The target is an archaeal cytidylate kinase.

Target sequence: MIITISGTAGSGKSTVANVLAKKLGLKRYSLGDLQRALAKKKGISLHELGELEKKDSSLDKKLDKMQQQLGKTENDFIIDGRLSFHFIPHSLKIFVNADHTLRAKRIMKDVNKGMRKEEQALSITEMKTLMDQRQEQEIYRFTKYYKINPYDMKHYDFVFDSTKLNPDTMAQAVMEFIAELSESL

Starting binder sequence: MRRRRRRRASRFRFTVNIGGKTYTVDAEMTLSEFAAIFLLYILLFFVDDPDQKERIRDVLERLLERLKRRR

This is the structural model for those sequences.
Amino acid sequence: MIITISGTAGSGKSTVANVLAKKLGLKRYSLGDLQRALAKKKGISLHELGELEKKDSSLDKKLDKMQQQLGKTENDFIIDGRLSFHFIPHSLKIFVNADHTLRAKRIMKDVNKGMRKEEQALSITEMKTLMDQRQEQEIYRFTKYYKINPYDMKHYDFVFDSTKLNPDTMAQAVMEFIAELSESL
Amino acid sequence: MRRRRRRRASRFRFTVNIGGKTYTVDAEMTLSEFAAIFLLYILLFFVDDPDQKERIRDVLERLLERLKRRR
Repeated sequence: MIITISGTAGSGKSTVANVLAKKLGLKRYSLGDLQRALAKKKGISLHELGELEKKDSSLDKKLDKMQQQLGKTENDFIIDGRLSFHFIPHSLKIFVNADHTLRAKRIMKDVNKGMRKEEQALSITEMKTLMDQRQEQEIYRFTKYYKINPYDMKHYDFVFDSTKLNPDTMAQAVMEFIAELSESL
Repeated sequence: MRRRRRRRASRFRFTVNIGGKTYTVDAEMTLSEFAAIFLLYILLFFVDDPDQKERIRDVLERLLERLKRRR
């Protein structure tokens, strides 16, 4: 069982991935885990790897190959990554979205964490603009280098809106459904 | 003493692809109804036995059609 998760920034996709991994007994990977493994293999820090990636596109290709190899050599895992569905094509492909304003609020909370109150001047409208600009830049880059728009829903097997979901209550509801199904059999 | 709670419906929106068909649902349902669809879809994707796969597909498609009518 291999599941790939993508989604919009601030949608809660990492929480969904963590809950699914725990409840289904799946190993949990992230793109950051693969980047750390690559940095370790090269004998450099993650910061130094990030600086090299700006100058050398071959590092992105190595991360792509690491995802492909993970899908070929391992089983029973979940990974979240913007293009993981592309590199692990036999995976169940999930996309998580949420309300644009809710996503902005979630991101603002994370950005403002550890900041002094007098420094927290970013408005909800400004955050929404930054989110849209970053998404446009991602679409441009991924279309240019992979000919893929990761925000095209046709790539995914299951697309859902998490606005009304608490991921912990979703996991409980799955367990309750399994119990009810077992009783009816 | 356990109390039976009424399960609250909320608006859920999702899209699933089953055998090349796309189902888009935007309807009131309970969290348990949504979780059931999600679990059945995971099972459908990973079950190898053709007879079990067909049964799961039939159940899932009937649920999706019922929920699509709920407006």

All structures and outcomes here are computed predictions, and none has been checked by experiment.

Problem: What happens when the starting binder takes Arg7Val, Thr15Tyr and Phe38Trp together?

Solution: Predicted binding is weaker, and the binder has no reliable placement. Arg7 had no stable target contact, Thr15 formed a backbone hydrogen bond with target Val159, and Phe38, in the binder's second helix, sat among target Leu20, Ile94, Phe158, Phe160 and Met170. Tryptophan may crowd that hydrophobic pocket, but the three mutations cannot be separated. The starting design remains the baseline.

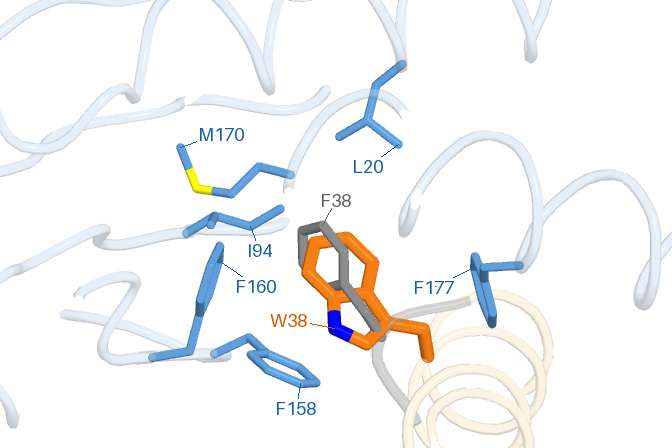
Phe38Trp near target Leu20, Ile94, Phe158, Phe160 and Met170, with the old side chain gray, the new one orange and target residues blue. These views use one predicted model apiece and draw its polar contacts as dashes; only those that persist from model to model count as bonds in the text.

Problem: How does Leu39Ala, in the second helix, affect the binder?

Solution: Predicted affinity rises. Leucine touched only target Phe177, whereas alanine meets Val174, Phe177 and Ile178. The smaller side chain probably lets the helices sit closer here, although binder Leu31 loses target Ala173 and binder Ile42 loses target Leu92. This design becomes the baseline.

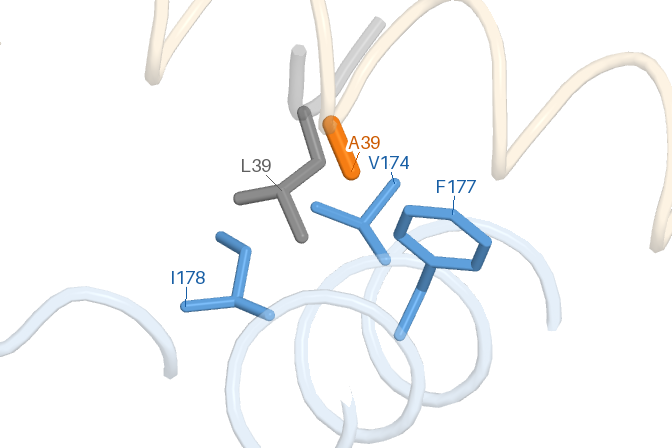
Leu39Ala with target Val174, Phe177 and Ile178.

Problem: Can methionine stand in for the aromatic ring in Phe34Met?

Solution: The mutation is predicted to be deleterious. From the second helix, the ring reached target Phe158, Phe160, Leu165 and Met170, and methionine keeps only Phe158. A flexible chain seems to cover this broad patch less well.

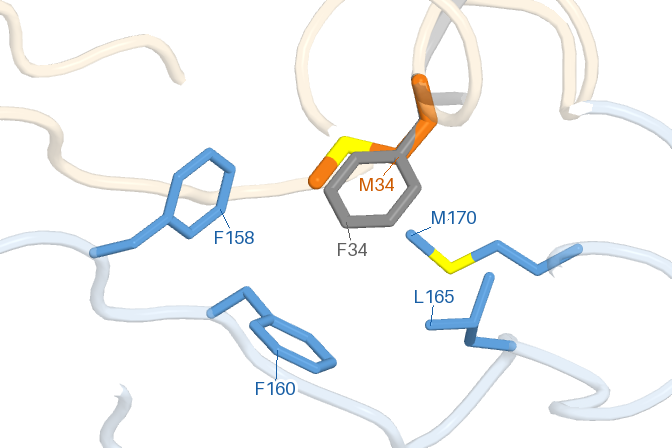
Phe34Met with target Phe158, Phe160, Leu165 and Met170.

Problem: What if Phe34Met comes with Leu40Phe and Ile42Val in the same helix?

Solution: There is a large predicted loss, and the complex becomes uncertain. Besides changing the Phe34 ring, this design enlarges Leu40, which lay against target Phe177, and shortens Ile42, which grazed target Met1, Leu24 and Leu92. Phe34Met alone cost less, so the additions probably contribute, in unknown shares.

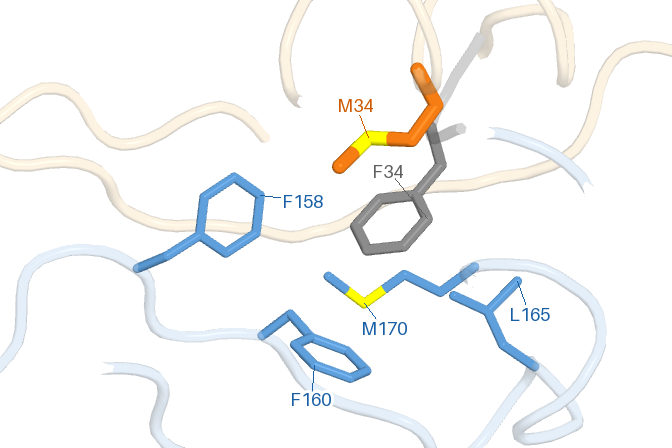
Phe34Met, one of this design's mutations, beside target Phe158, Phe160, Leu165 and Met170.

Problem: What does the added hydroxyl of Phe38Tyr do?

Solution: Predicted affinity falls sharply, with no dependable binding geometry. In the baseline, Phe38 is enclosed by target Leu20, Ile94, Phe158, Phe160, Met170 and Val174. This nonpolar pocket likely offers a hydroxyl neither room nor a hydrogen-bond partner.

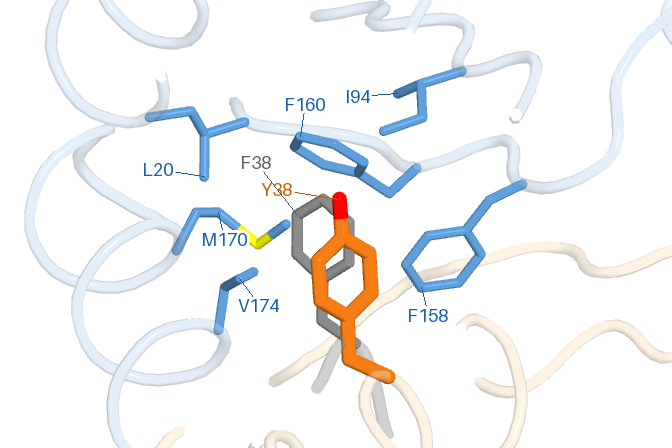
Phe38Tyr amid target Leu20, Ile94, Phe158, Phe160, Met170 and Val174.

Problem: How does the second helix respond to Leu40Glu, Phe45Tyr and Phe46Ile?

Solution: Predicted binding is much weaker, and no trustworthy complex emerges. Leu40 touched target Phe177, Phe45 touched target Ser91 and Leu92, and Phe46 touched target Met1, Ile3 and Leu92. Adding a charge and a hydroxyl while removing a ring could disturb these largely hydrophobic contacts, but no single mutation can be blamed.

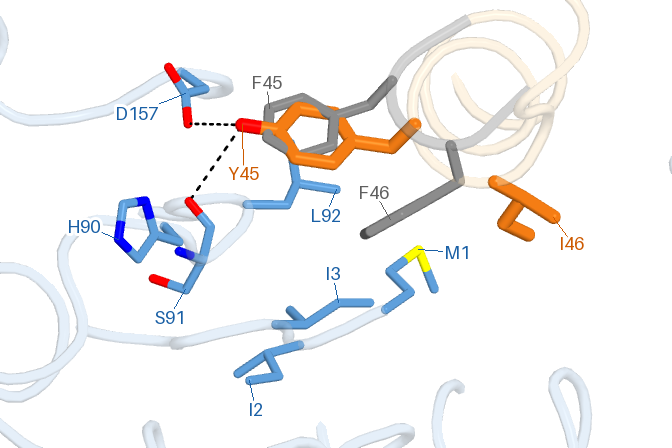
Phe45Tyr and Phe46Ile near target Met1, Ile3, Ser91 and Leu92.

Problem: What follows from Ala36Leu, which enlarges a side chain of the second helix?

Solution: The result is a large predicted gain. Both residues touch target Phe177, but leucine offers that ring more nonpolar surface. The neighbors also adjust: binder Ala35 gains target Phe177, binder Leu40 moves from Phe177 to target Leu181, and binder Ile42 gains target Ile178. The helix appears to seat better overall, and this design becomes the baseline.

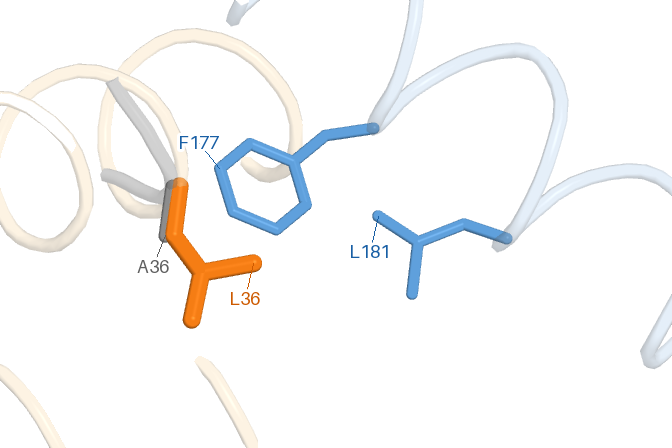
Ala36Leu with target Phe177 and Leu181.

Problem: Next door, what is the effect of Ala35Gly?

Solution: It is predicted to be strongly deleterious. Alanine nestled against target Ala173, Val174 and Phe177, while glycine only brushes Ala173 and Phe177. Removing the methyl group probably leaves a gap and makes the helix less stable.

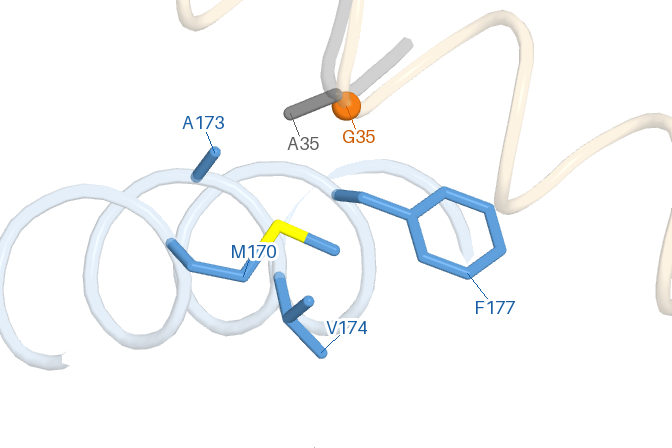
Ala35Gly with target Ala173, Val174 and Phe177.

Problem: How does the binder fare with Phe38Met?

Solution: Predicted affinity drops steeply, and the binder's position is unresolved. Methionine is hydrophobic, but lacks the flat ring that spanned the target pocket from Leu20 and Ile94 to Phe160 and Met170. Taken with the tyrosine result, this suggests that the pocket selects for both shape and nonpolar character.

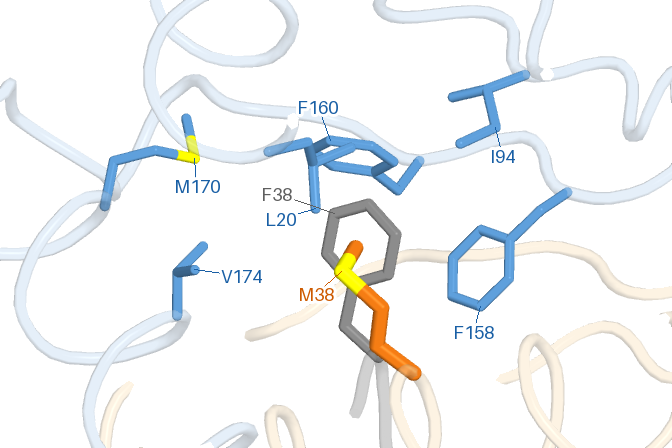
Phe38Met within target Leu20, Ile94, Phe158, Phe160, Met170 and Val174.

Problem: What comes of Phe45Ser, near the end of the second helix?

Solution: A large predicted loss follows, without a credible docked arrangement. Phe45 rested against target Ser91 and Leu92, and small, polar serine presumably cannot cover that surface.

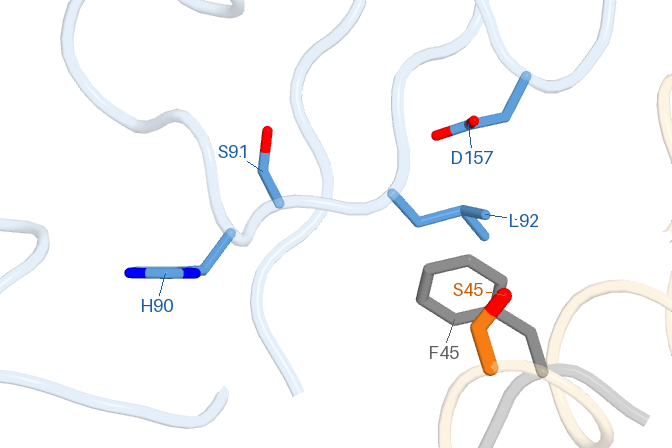
Phe45Ser near target Ser91 and Leu92.

Problem: In the binder's first strand, what does Val16Asn do?

Solution: Predicted binding is far weaker, and the model cannot place the binder with certainty. Val16 touched target Phe158, between binder residues whose backbones pair with target Val159 and Asp157. Asparagine is polar and less suited to a strand, so it may undermine both packing and pairing.

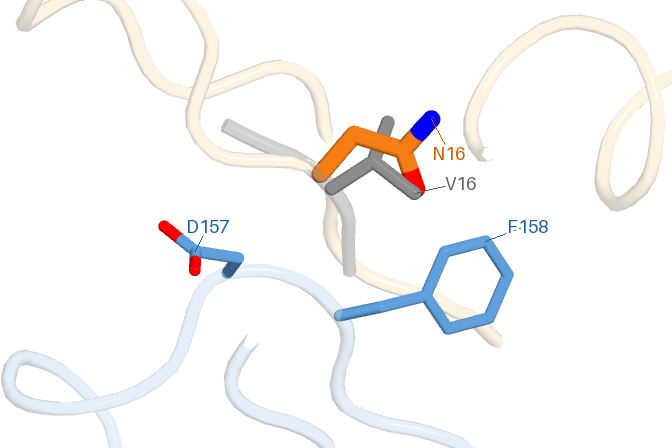
Val16Asn beside target Asp157 and Phe158.

Problem: At the start of that strand, how does Ser10Gly fare?

Solution: Predicted affinity falls a long way. Serine touched target Lys164, and glycine has no lasting contact. So small a contact hardly explains the size of the loss; added backbone flexibility may play a part.

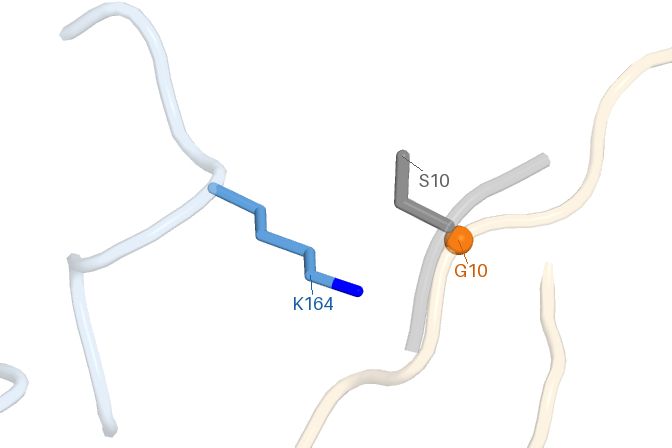
Ser10Gly with target Lys164.

Problem: Ile37Leu swaps one isomer for another in the second helix, so what changes?

Solution: Predicted binding is much weaker. Isoleucine reached target Phe158, whereas leucine holds no consistent contact, although binder Tyr41 gains a hydrogen bond to the backbone of target Asp157. Branching may matter here, but the contacts do not account for so large an effect.

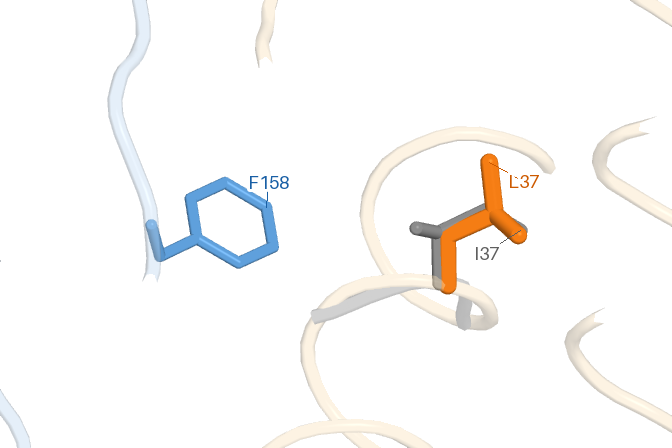
Ile37Leu with target Phe158.

Problem: What is the joint effect of Ser10Met, Phe34Leu and Gln52Met?

Solution: The combination is predicted to be highly deleterious, leaving the binding mode in doubt. Ser10 touched target Lys164, Phe34 covered target Phe158, Phe160, Leu165 and Met170, and Gln52, in the third helix, met target Leu185. Losing the ring is a plausible cause, given Phe34Met, but is not isolated here.

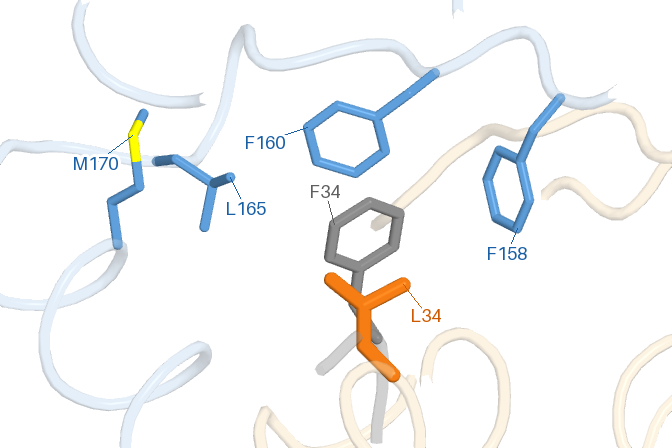
Phe34Leu near target Phe158, Phe160, Leu165 and Met170.

Problem: Returning to binder position 39, what does Ala39Val bring?

Solution: It brings a large predicted loss and no convincing complex. Alanine fitted against target Val174 and Phe177. Size alone is an incomplete explanation, since the larger leucine docked in the starting design. Valine branches right beside the backbone, which may crowd this close approach and suits a helix poorly.

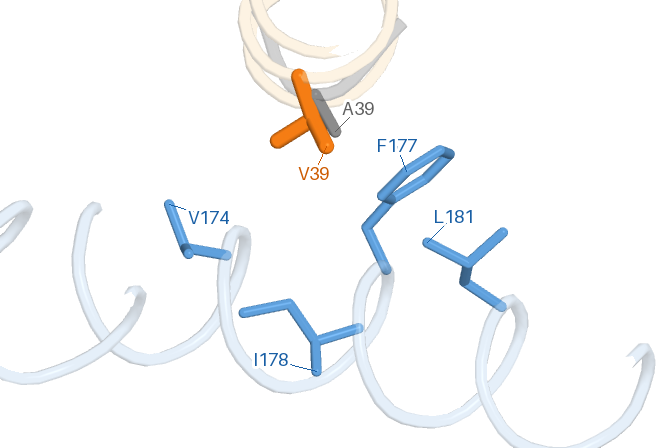
Ala39Val facing target Val174, Phe177, Ile178 and Leu181.

Problem: What happens with Arg5Glu in the first helix, plus Phe12Tyr and Thr15Ser in the first strand?

Solution: Predicted binding is stronger. Arg5 had no stable contact, but Glu5 lies against target Asn166 and Thr169 and hydrogen-bonds to both. Tyr12 retains target Leu165, and Ser15 keeps the backbone bond to target Val159.

Elsewhere, binder Arg6 gains target Ala173, and binder Tyr41 bonds to the backbone of target Asp157, while binder Ser10 and Ile37 lose target Lys164 and Phe158, respectively. The glutamate's bonds are an appealing explanation, but credit belongs to the set. All three mutations enter the baseline.

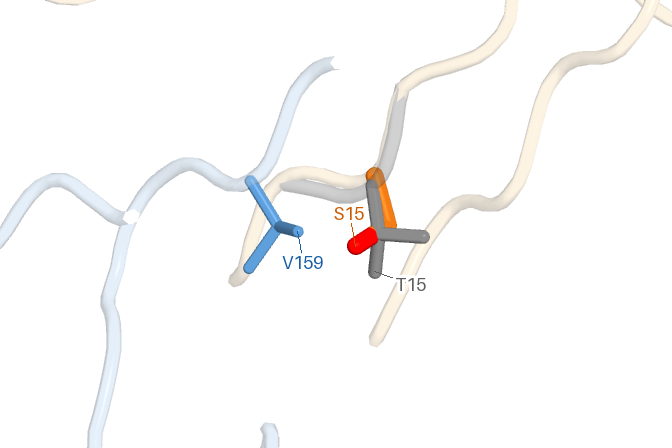
Thr15Ser with target Val159.

Problem: How do Arg6Asn, Ser15Leu and Phe34Leu act together?

Solution: Predicted affinity falls. Arg6 formed a salt bridge with target Glu176 and lay against Thr169 and Ala173, which asparagine merely skims. Leu15 keeps the backbone bond to target Val159 and adds packing there, but Leu34 retains only target Leu165 from the ring's patch.

Binder Glu5 and Tyr41 lose their bonds to target Thr169 and Asp157, and binder Phe38 loses target Phe160. New contacts from binder Asn17, Ala35 and Ile37 apparently do not compensate, though the cost cannot be assigned to one mutation.

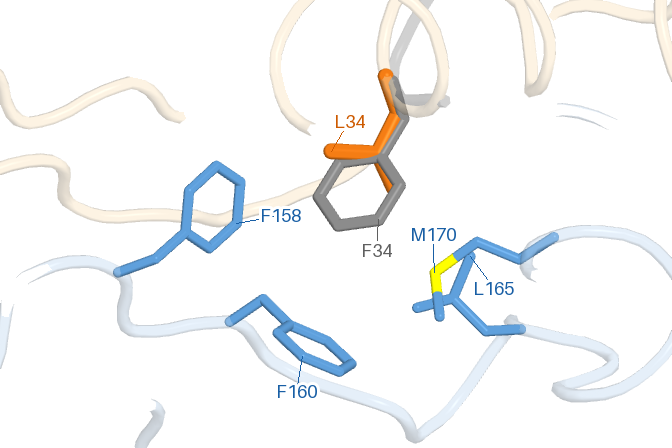
Phe34Leu with target Phe158, Phe160, Leu165 and Met170.

Problem: What results from Arg2Met and Arg6Met in the first helix, with Leu31Phe in the second?

Solution: The combination is predicted to be about neutral. Met2 keeps target Thr169, giving up both a salt bridge with Asp168 and a like-charge encounter with Lys23. Met6 trades target Glu176 and Thr169 for Phe177, keeping Ala173. Phe31 adds target Leu165 and Ala173 to leucine's Thr169 and Met170.

Binder Glu5 loses its bond to target Thr169, and binder Phe38 loses target Leu20. Added hydrophobic contact may roughly offset these losses, and the baseline stays.

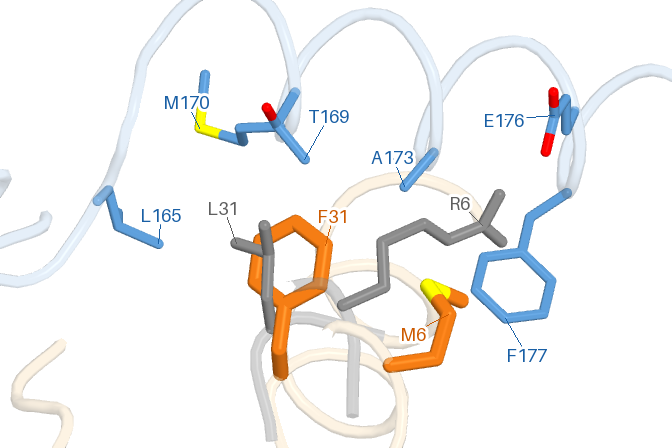
Leu31Phe and Arg6Met near target Leu165, Thr169, Met170, Ala173, Glu176 and Phe177.

The best design overall carries Arg5Glu, Phe12Tyr, Thr15Ser, Ala36Leu and Leu39Ala. Its interface is modelled with confidence, and its predicted binding is much stronger than that of the starting design.

Final sequence: MRRRERRRASRYRFSVNIGGKTYTVDAEMTLSEFALIFALYILLFFVDDPDQKERIRDVLERLLERLKRRR

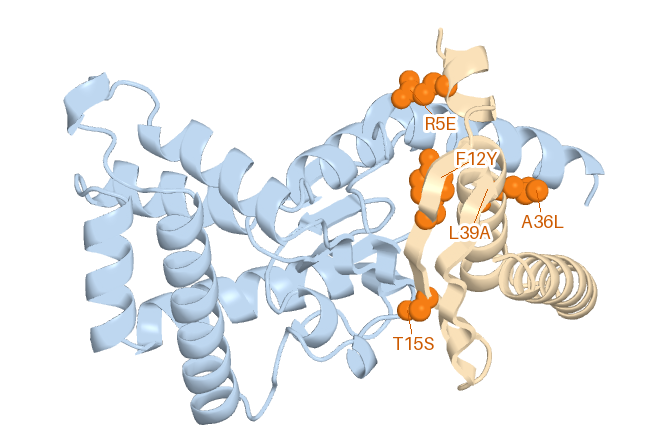
The final complex, with the target pale blue, the binder pale orange and side chains that differ from the start as orange spheres.

The predictions favor a binder that pairs a strand with the target and lays a hydrophobic helix beside it. Binder residues 13, 15 and 17 make backbone hydrogen bonds to target Asp161, Val159 and Asp157, with nonpolar Val16 against target Phe158. On the helix, phenylalanine is preferred at 34 and 38, in the patch around target Phe158 and Phe160, and at 45, against target Leu92. Around target Phe177, the models favor alanine at binder positions 35 and 39 and leucine at 36. Polar contacts fit at the rim, where binder Glu5 meets target Asn166 and Thr169, though their separate value is unknown.

The predictions argue against polar groups at binder positions 16, 38 and 45, methionine in place of the central rings, glycine at 10 or 35, and valine at 39. Even the conservative Ile37Leu carries a large predicted cost, so shape deserves as much attention as hydrophobicity.